Target, a zinc/iron-chelating domain-containing protein: MPRNTQRPWYHEGLRFECTQCGACCSGDPGYVWVEQNEIDAMADAMNLSVDEFESQFVRRVGAQKSLREYPDGDCILLDPQQRTCLVYQARPIQCRTWPFWDSTIETEKAWRETCQECPGAGKGKLYTFDEIEVQRKQKRV
Starting binder, a nanobody: QVQLQESGGGLVQAGGSLRLSCAASGSKGRIITMTWYRQAPGKQREWVATMNILGLTHYASSVEGRFTLSRDNAKNTVYLQMNSLKPEDTAVYYCNLYIGSTNYWGQGTQVTVSS

Modelled complex:
């Protein structure tokens, strides 16, 4: 079948720089999907056994696993005072690809909403279309 | 065998203070996470506060600024300092400790705040 040759609205790139503000780690309830290799890496970063890490910070959702949240919606790994991720360098791919998710860049409106929540979205380094696509395709969010 | 002993509950007038203790005995593992919950008659159990392995504390909005978690690793004991108590704080308070990968619960201590 012929493919649509129209370029996505973000074809000239988007700007982003993580300020570690913690906004993406809080708010509406959701899932941070994690694979076993990601669980292992986070446990290592915190100097915990995998069993200790999983029991404290991971919940099973059907056949999949997600990070837990505090009852107020904050991610279990968010520093409650500094509002930064305790395992920033070992973040799951879902968190590493923010803000370049299917859901956040689908439309200009979605991107504008993302910029309202994340102070680094729309600022900083210019990510080219190709760079955005590499990020977006790693995890469908 | 790990056993948790909660203490420090009681009757107090509104505006008063209490300090709850949760002492773990028989444990050779480190405390990874400590959490307090409370349950008032006829209500669901409510999260109060958590301290993680790094000593970082997170509080329910209803108690933030009034309650403070602390720990004494030498005594294997955790504390919940409760100040400016309100009648709405009346509940059975439960200590929950993760030691290693295992979850332990205390039997609860009653806190009653009179107007």
């Amino acid at each position: 079948m012929p493919r649509n040759t129209q370029r996505p609205w973000y074809h000239e790139g988007l700007r982003f720089e993580c300020t570690q503000c913690g906004a993406c780690c809080s708010g509406d309830p959701g899932y941070v999907w994690v694979e076993q290799n990601e669980i292992d890496a986070m446990a290592d970063a915190m100097n915990l056994s995998v069993d200790e890490f999983e029991s404290q910070f991971v919940r099973r959702v059907g056949a999949q696993k997600s990070l837990r949240e505090y009852p107020d919606g904050d991610c279990i790994l968010l520093d409650p005072q500094q509002r930064t991720c305790l395992v920033y360098q070992a973040r799951p791919i879902q968190c590493r690809t923010w803000p370049f998710w299917d859901s956040t860049i689908e439309t200009e409106k979605a991107w504008r909403e993302t910029c309202q929540e994340c102070p680094g979205a729309g600022k900083g380094k210019l990510y080219t279309f190709d760079e955005i696509e590499v990020q977006r395709k790693q995890k469908r969010v | 065998q790990v056993q948790l002993q909660e203490s420090g509950g009681g009757l107090v007038q509104a505006g008063g203070s209490l300090r709850l203790s949760c002492a773990a005995s028989g444990s050779k593992g480190r405390i990874i996470t400590m959490t307090w919950y409370r349950q008032a008659p006829g209500k669901q159990r409510e999260w109060v506060a958590t301290m993680n392995i790094l000593g970082l504390t997170h509080y329910a909005s209803s108690v933030e600024g009034r309650f403070t978690l602390s720990r004494d690793n030498a005594k294997n004991t955790v504390y919940l300092q409760m100040n400016s108590l309100k009648p709405e704080d009346t509940a059975v308070y439960y200590c929950n400790l993760y030691i290693g990968s295992t979850n332990y619960w205390g039997q609860g201590t009653q806190v009653t705040v009179s107007s």

Residues are numbered sequentially along each chain shown. Every structure and every outcome here is computed; nothing has been tested at the bench.

Where does the nanobody sit? Its site on the target combines helical residues (Met46, Asp51, Glu52, Ser55, Gln56, Phe57) with loops running from Leu48 through Arg68, Tyr70, Pro71, Asp72, Asp74 and Ile76 to Asp79, Pro80, Gln81, Arg83 and Leu86. It is a mixed surface: greasy patches, a polar glutamine and several acids. In the starting model, binder CDR1 faces the helices, CDR2 lies over the loops, and CDR3 touches Asp51, Ser55 and Gln56. This design is the first reference.

## Round 1: position 33

Q: Thr33, in CDR1, hydrogen-bonds to the target's Gln56. The replacement is Thr33→Ile. May I ask you to tell me whether this variant is predicted to bind the target less or more avidly than the reference?

A: Far less avidly, by prediction, so the reference stays. The model offers no trustworthy placement for Ile33. A likely reason is that isoleucine's side chain cannot hydrogen-bond to Gln56.

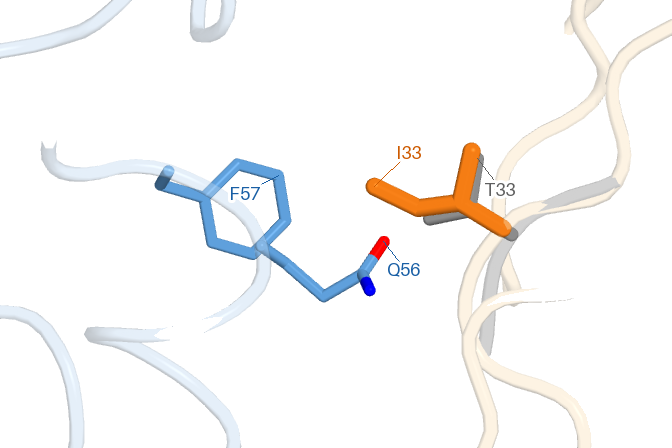
Thr33→Ile laid onto the earlier pose, near target Gln56 and Phe57; old side chain gray, new one orange, target residues blue. Dashes in these pictures mark polar contacts in a single prediction; the discussion ignores those that don't recur across predictions.

## Round 2: positions 53 and 98

Q: Ile53 in CDR2 only grazes the target's Leu48, while Tyr98 in CDR3 packs against Ser55 and Gln56. What happens to predicted affinity for the target when Ile53→Thr and Tyr98→Ala are introduced together?

A: Predicted affinity falls, and the reference is kept. Neither new residue is placed reliably. Losing the large tyrosine ring probably hurts, but the pair cannot be separated.

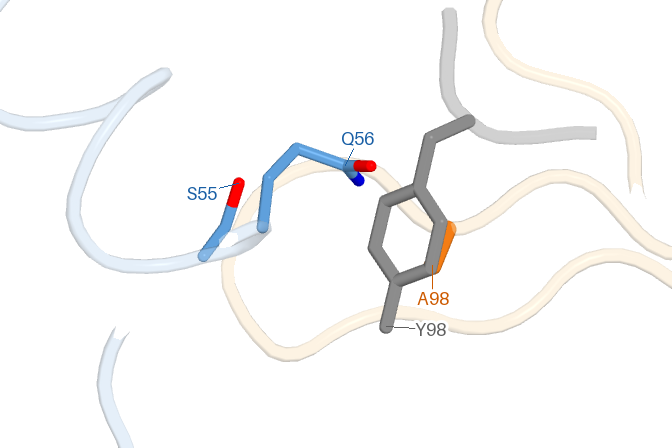
Tyr98→Ala laid onto the earlier pose, beside target Ser55 and Gln56.

## Round 3: positions 53, 57 and 98

Q: Now Tyr98 becomes methionine, alongside two CDR2 replacements: Ile53→Leu, at the residue grazing Leu48, and Thr57→Ile, at one brushing the target's Pro80 and Gln81. How do Ile53→Leu, Thr57→Ile and Tyr98→Met change predicted affinity?

A: They probably lower it, and the reference stands. The new contacts are too uncertain to read. Methionine is bulky but not aromatic, which may matter beside Ser55 and Gln56; the blame could equally lie with either partner.

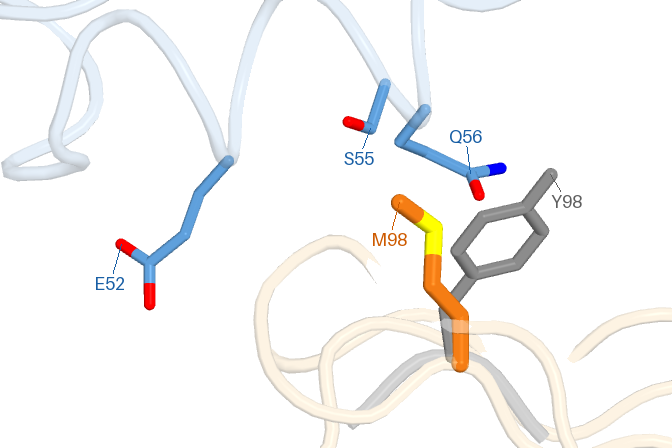
Tyr98→Met near target Glu52, Ser55 and Gln56.

## Round 4: position 57

Q: Thr57 merely brushes Pro80 and Gln81. Is predicted binding impaired by Thr57→Leu alone?

A: Yes, impaired, according to the prediction; the reference is unchanged. Leu57 has no dependable modelled position, and the slight contacts of Thr57 do not explain the loss. Perhaps a greasy side chain suits the polar Gln81 poorly.

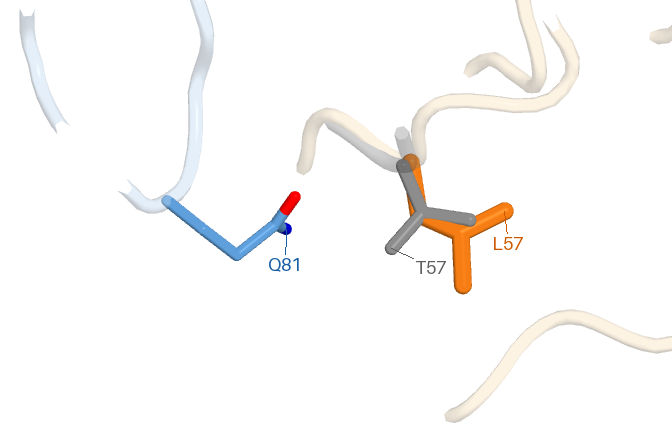
Thr57→Leu beside target Gln81.

## Round 5: positions 30, 33 and 54

Q: Arg30 in CDR1 forms a salt bridge with the target's Glu52, and its side chain hydrogen-bonds to the backbone of Asn47. Thr33 hydrogen-bonds to Gln56, and Leu54 in CDR2 grazes Leu86. With Arg30→Asn, Thr33→Tyr and Leu54→Ile, is the variant predicted to bind less or more avidly than the reference?

A: Far less avidly, by prediction, so none of the three is carried forward. No new contact can be trusted. Asparagine carries no charge to pair with Glu52, a plausible part of the loss, though the three replacements remain entangled.

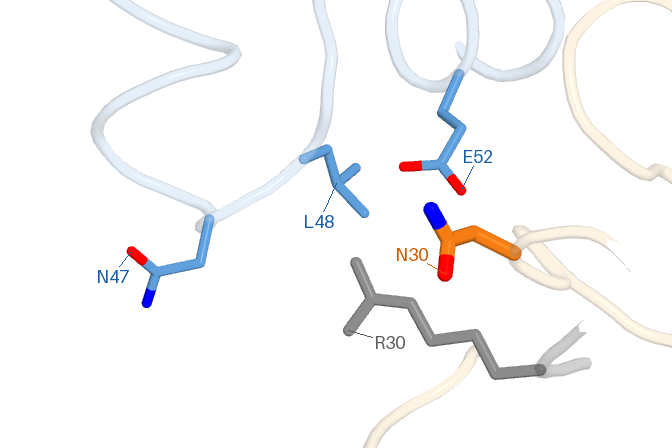
Arg30→Asn laid onto the earlier pose, near target Asn47, Leu48 and Glu52.

## Round 6: position 58

Q: His58 in CDR2 packs against Tyr70, Asp72, Asp74 and Pro80, and hydrogen-bonds to Asp72. What happens to predicted affinity when His58→Lys is introduced?

A: Predicted affinity rises, and this variant becomes the reference. Lys58 forms salt bridges with Asp72 and Asp74 and still packs on Tyr70, Asp74 and Pro80, despite the like charge of nearby Arg83. The pose shifts: Asn52 gains a hydrogen bond to Tyr70, Tyr98 moves from Gln56 to Arg68, and Arg30 loses its salt bridge. Positive charge facing two acids is the likely benefit.

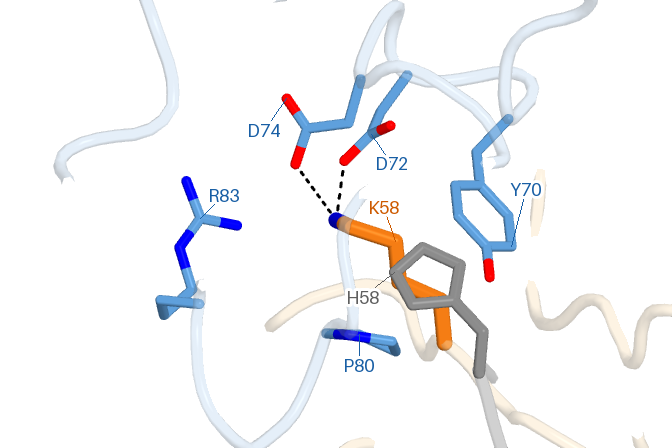
His58→Lys among target Tyr70, Asp72, Asp74, Pro80 and Arg83.

## Round 7: positions 98 and 102

Q: In the new reference, Tyr98 packs on the target's Arg68, while Thr102, also in CDR3, has no steady contact. How do Tyr98→Phe and Thr102→Asp together change predicted affinity?

A: They probably raise it, and the pair enters the reference. Phe98 still packs on Arg68, and its backbone now hydrogen-bonds to Gln56. Gly100 gains a backbone hydrogen bond to Arg68, while Ile32 stops packing on Gln56. Asp102 touches nothing steadily. The extra hydrogen bonds may help, but credit cannot yet be divided.

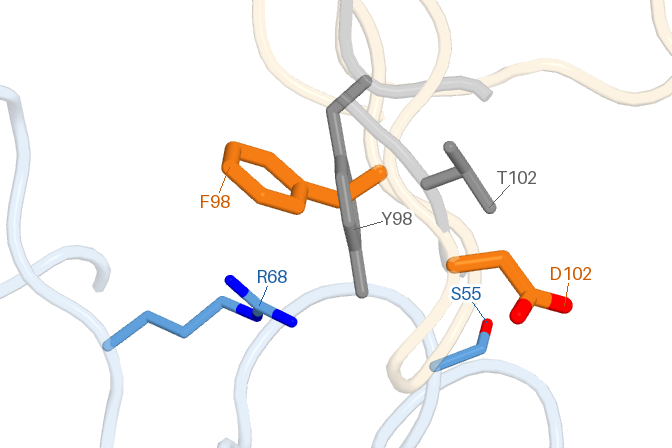
Tyr98→Phe and Thr102→Asp near target Ser55 and Arg68.

## Round 8: position 98 again

Q: Phe98 packs on Arg68 and hydrogen-bonds to Gln56 through its backbone. Is predicted binding impaired by Phe98→Tyr, with Asp102 kept?

A: No, it is preserved, by prediction; the reference keeps Phe98. Tyr98 repeats both contacts, and Thr57 adds a backbone hydrogen bond to Gln81. The aromatic ring appears to matter more than the hydroxyl. This also hints that Asp102 contributed to the previous gain, though no contact shows how.

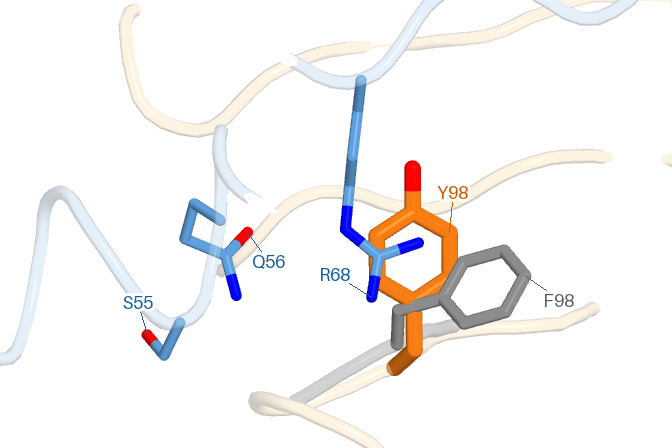
Phe98→Tyr beside target Ser55, Gln56 and Arg68.

## Round 9: positions 29, 33 and 55

Q: Gly29 in CDR1 and Gly55 in CDR2 have no steady contacts, while Thr33 hydrogen-bonds to Gln56 through both side chain and backbone. With Gly29→Tyr, Thr33→Ile and Gly55→Asp, is the variant predicted to bind less or more avidly than the reference?

A: More avidly, by prediction, and all three are carried forward. Tyr29 packs on Asp51, Glu52 and Ser55; Ile33 packs on Phe57 and Ile76; Asp55 touches nothing steadily. Arg30 and Ile32 gain backbone hydrogen bonds to Gln56, and Ile32 also packs on Leu48. In exchange, Ile53 leaves Gln56, Leu54 leaves Met46, and Phe98 loses its backbone bond. Added aromatic and greasy contact is the probable reason. Ile33 failed alone in the starting design, so its context seems to matter.

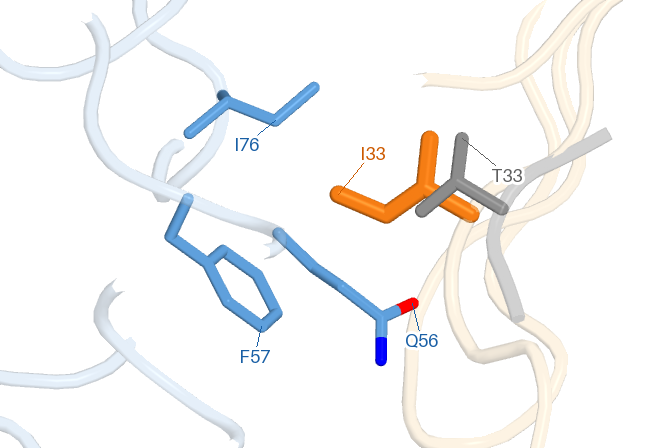
Thr33→Ile near target Gln56, Phe57 and Ile76.

## Round 10: positions 32 and 52

Q: Ile32 packs on Leu48, Gln56 and Phe57, with a backbone hydrogen bond to Gln56. Asn52 in CDR2 packs on Tyr70, and its side chain hydrogen-bonds to Tyr70 and to the backbone of Ile76. What happens to predicted affinity with Ile32→Ala and Asn52→Pro?

A: Predicted affinity falls sharply, and the reference stays. Ala32 keeps its backbone bond but packs only on Gln56; Pro52 packs on Tyr70 and Ile76 without hydrogen bonds. Contacts from Arg30, Lys58 and Ile99 also disappear. Lost greasy surface and lost polar bonding are both plausible causes, in unknown proportion.

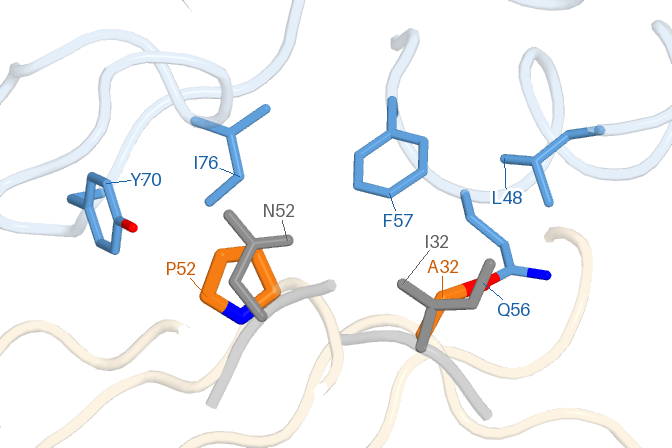
Ile32→Ala and Asn52→Pro near target Leu48, Gln56, Phe57, Tyr70 and Ile76.

## Round 11: position 52 again

Q: How does Asn52→Gln, at the residue bonded to Tyr70 and the Ile76 backbone, change predicted affinity?

A: It probably leaves it unchanged, and the reference keeps Asn52. Gln52 retains both hydrogen bonds and packs on Phe57 instead of Tyr70. The shared amide group is the likely reason.

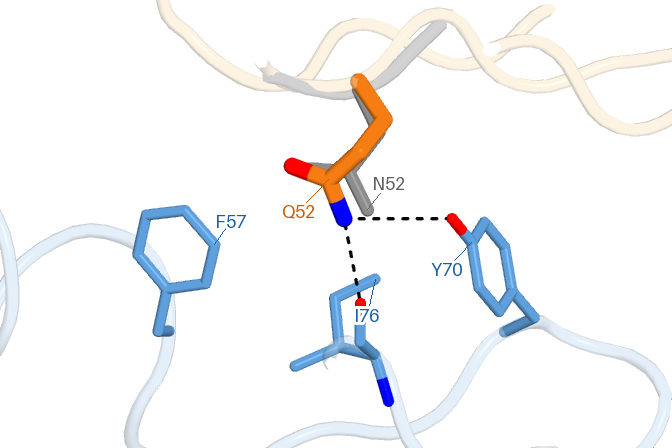
Asn52→Gln among target Phe57, Tyr70 and Ile76.

## Round 12: positions 33, 50 and 99

Q: Ile33 packs on Phe57 and Ile76, Thr50 in CDR2 on Tyr70, and Ile99 in CDR3 on Gln56. Is predicted binding impaired by Ile33→Thr, Thr50→Ile and Ile99→Val together?

A: Yes, impaired, by prediction; the reference holds. Thr33 returns to hydrogen-bonding with Gln56, Ile50 packs on Tyr70 and Pro71, and Val99 only skims Ser55 and Gln56. Leu54 regains Met46, but Arg30 and Ile32 lose their backbone bonds to Gln56, and Ile32 leaves Leu48. Polar threonine probably suits Phe57 and Ile76 less well, though three replacements share the result.

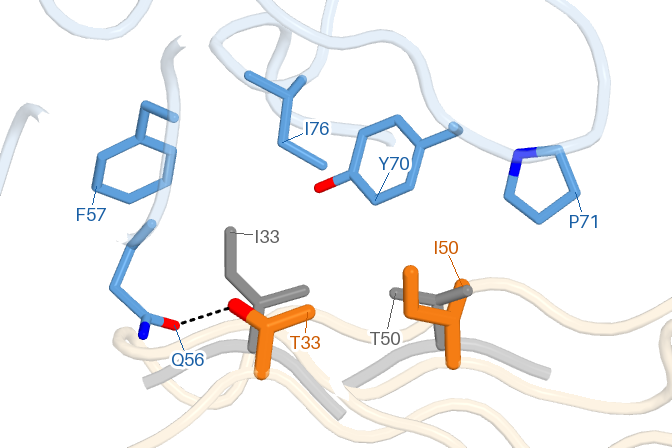
Ile33→Thr and Thr50→Ile near target Gln56, Phe57, Tyr70, Pro71 and Ile76.

## Round 13: positions 56 and 100

Q: Leu56 in CDR2 packs on Asp79, Pro80 and Leu86. Gly100 in CDR3 makes backbone hydrogen bonds to Ser55 and Arg68. With Leu56→Gly and Gly100→Leu, is the variant predicted to bind less or more avidly than the reference?

A: Far less avidly, by prediction, so the reference remains. Neither new residue has a believable position. Glycine has no side chain to cover Pro80 and Leu86, a likely handicap, but Leu100 may be just as much to blame.

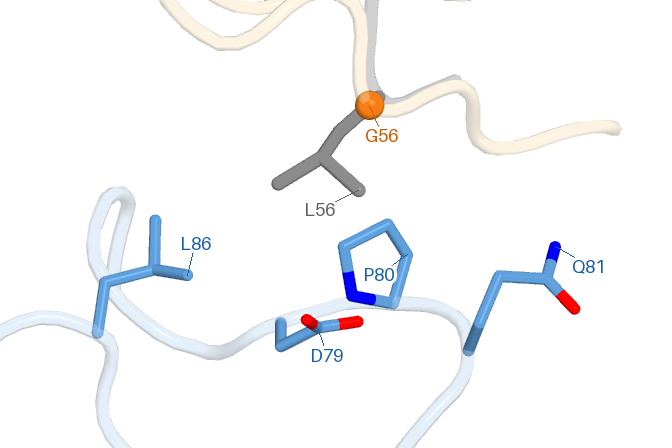
Leu56→Gly near target Asp79, Pro80, Gln81 and Leu86.

## Round 14: positions 33 and 98

Q: Ile33 packs on Phe57 and Ile76, and Phe98 on Arg68. What happens to predicted affinity when both become valine, Ile33→Val and Phe98→Val?

A: Predicted affinity holds steady, and the reference is retained. Val33 keeps Phe57 but not Ile76. Val98 still packs on Arg68 and adds a backbone hydrogen bond to it, while Ile99 leaves Gln56. Valine probably preserves enough greasy surface at both places, though one change could be masking the other.

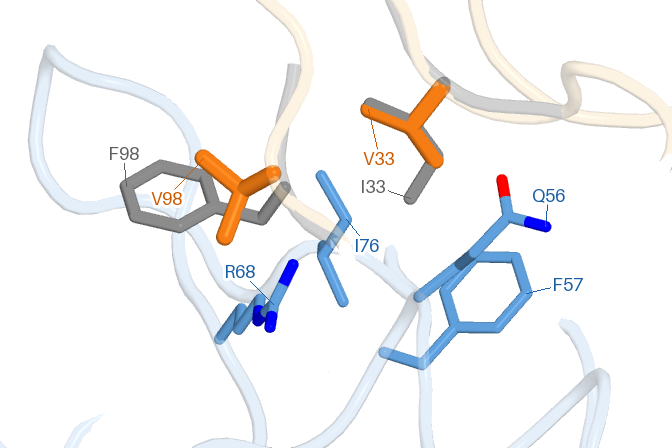
Ile33→Val and Phe98→Val near target Gln56, Phe57, Arg68 and Ile76.

## Round 15: positions 33 and 101

Q: Ile33 still packs on Phe57 and Ile76; Ser101 in CDR3 has no steady contact. How do Ile33→Pro and Ser101→Gly change predicted affinity?

A: They probably lower it, and the reference stays. Pro33 packs on Gln56 instead, and Gly101 touches nothing steadily. Arg30 and Ile32 lose their backbone bonds to Gln56, and Ile32 leaves Leu48. Losing the greasy contacts of Ile33 is the likelier cause, though the pair is not separated.

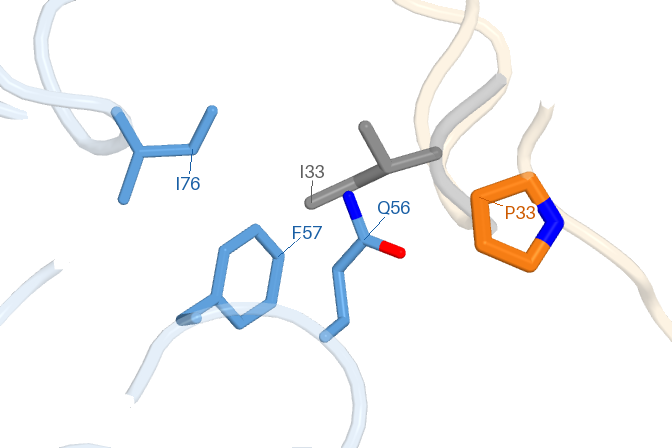
Ile33→Pro near target Gln56, Phe57 and Ile76.

## Round 16: position 56 again

Q: Is predicted binding impaired by Leu56→Lys, at the residue packed on Asp79, Pro80 and Leu86?

A: No, it is preserved, by prediction, and the reference keeps Leu56. Lys56 packs on Asp79 and Pro80 and forms a salt bridge with Asp79, but leaves Leu86. The gained charge pairing probably offsets the lost greasy contact.

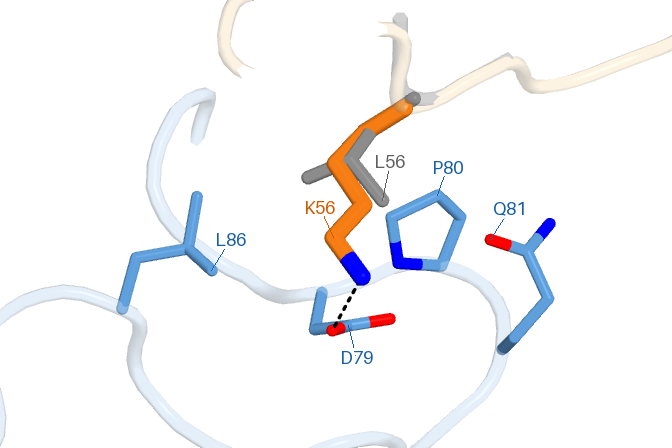
Leu56→Lys among target Asp79, Pro80, Gln81 and Leu86.

## Round 17: positions 31, 52 and 99

Q: Ile31 in CDR1 grazes Gln56, Ile99 packs on it, and Asn52 holds its hydrogen bonds to Tyr70 and the Ile76 backbone. With Ile31→Val, Asn52→Phe and Ile99→Leu, is the variant predicted to bind less or more avidly than the reference?

A: Far less avidly, by prediction; the reference stands. Val31 and Leu99 touch Gln56 much as before, but Phe52 packs on Phe57 and Leu86 without either hydrogen bond. Ile53 also leaves Met46, and Gly100 loses Arg68. The missing polar group at 52 is the likeliest culprit, not a proven one.

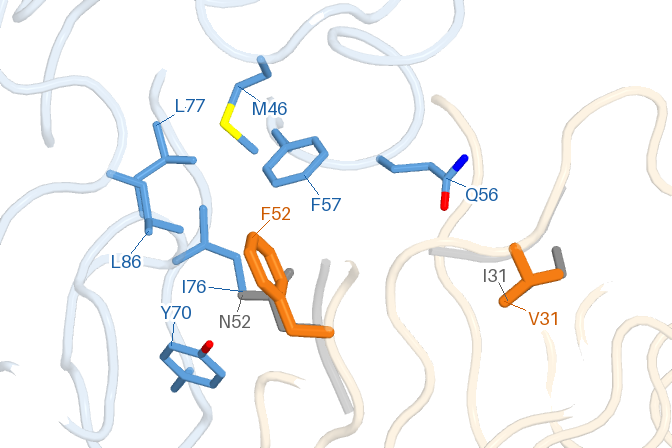
Asn52→Phe and Ile31→Val near target residues including Gln56, Phe57, Tyr70, Ile76 and Leu86.

## Round 18: position 29 again

Q: Tyr29 packs on Asp51, Glu52 and Ser55. What happens to predicted affinity when Tyr29→Ala is introduced alone?

A: Predicted affinity falls, and the reference is unchanged. Ala29 makes no steady contact. Asn52 loses both hydrogen bonds and Ile53 leaves Met46, while Leu54 gains Leu86. Alanine is probably too small to replace the tyrosine's contacts.

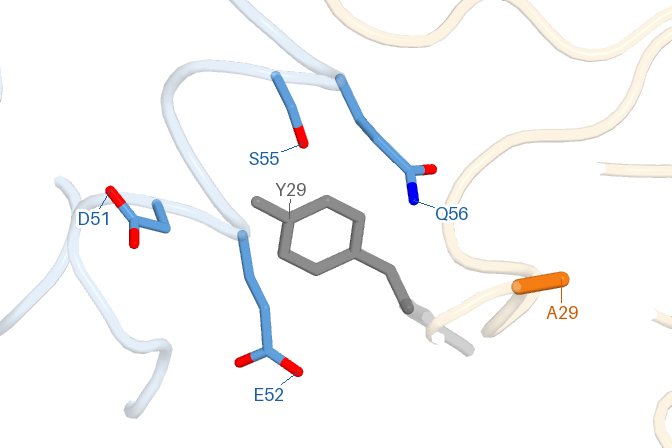
Tyr29→Ala near target Asp51, Glu52, Ser55 and Gln56.

## What this target wants

The best design overall is the reference set in round 9, predicted to bind far better than the start. It carries Tyr29, Ile33, Asp55, Lys58, Phe98 and Asp102.

Final binder: QVQLQESGGGLVQAGGSLRLSCAASGSKYRIIIMTWYRQAPGKQREWVATMNILDLTKYASSVEGRFTLSRDNAKNTVYLQMNSLKPEDTAVYYCNLFIGSDNYWGQGTQVTVSS

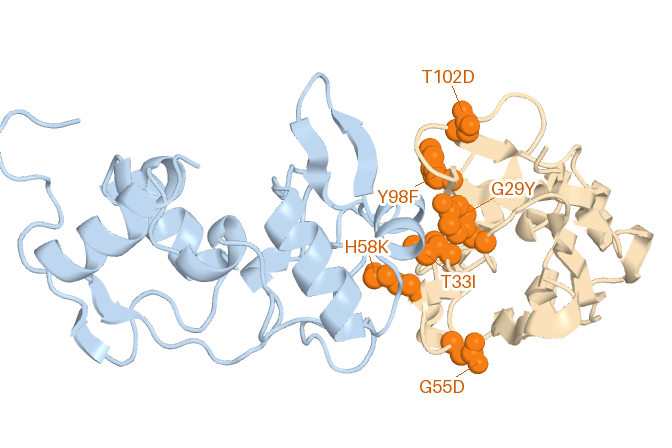
The whole final complex, target pale blue and binder pale orange, with side chains that differ from the start as orange spheres.

What do the predictions favor? At 58, a lysine facing Asp72 and Asp74: this is the clearest single gain. At 29, a tyrosine over Asp51, Glu52 and Ser55, since alanine alone costs affinity. At 52, a side-chain amide for Tyr70 and the Ile76 backbone: asparagine and glutamine score alike, while proline and phenylalanine appear only in much weaker combinations.

CDR1 needs greasy side chains at 32 and 33, facing Leu48, Phe57 and Ile76. Isoleucine at 33 depends on its surroundings, and valine seems tolerable. Arg30, paired with Glu52, looks worth keeping, though its loss was tested only in company. At 56, leucine and lysine both serve; glycine is a doubtful choice. At 98, phenylalanine and tyrosine are interchangeable, and valine passed alongside another change.

What should be avoided? Leucine at 57, on direct evidence, and, more tentatively, proline at 33 and any side chain at Gly100. Asp55 and Asp102 arrived with improvements but make no steady contact, so their value remains open.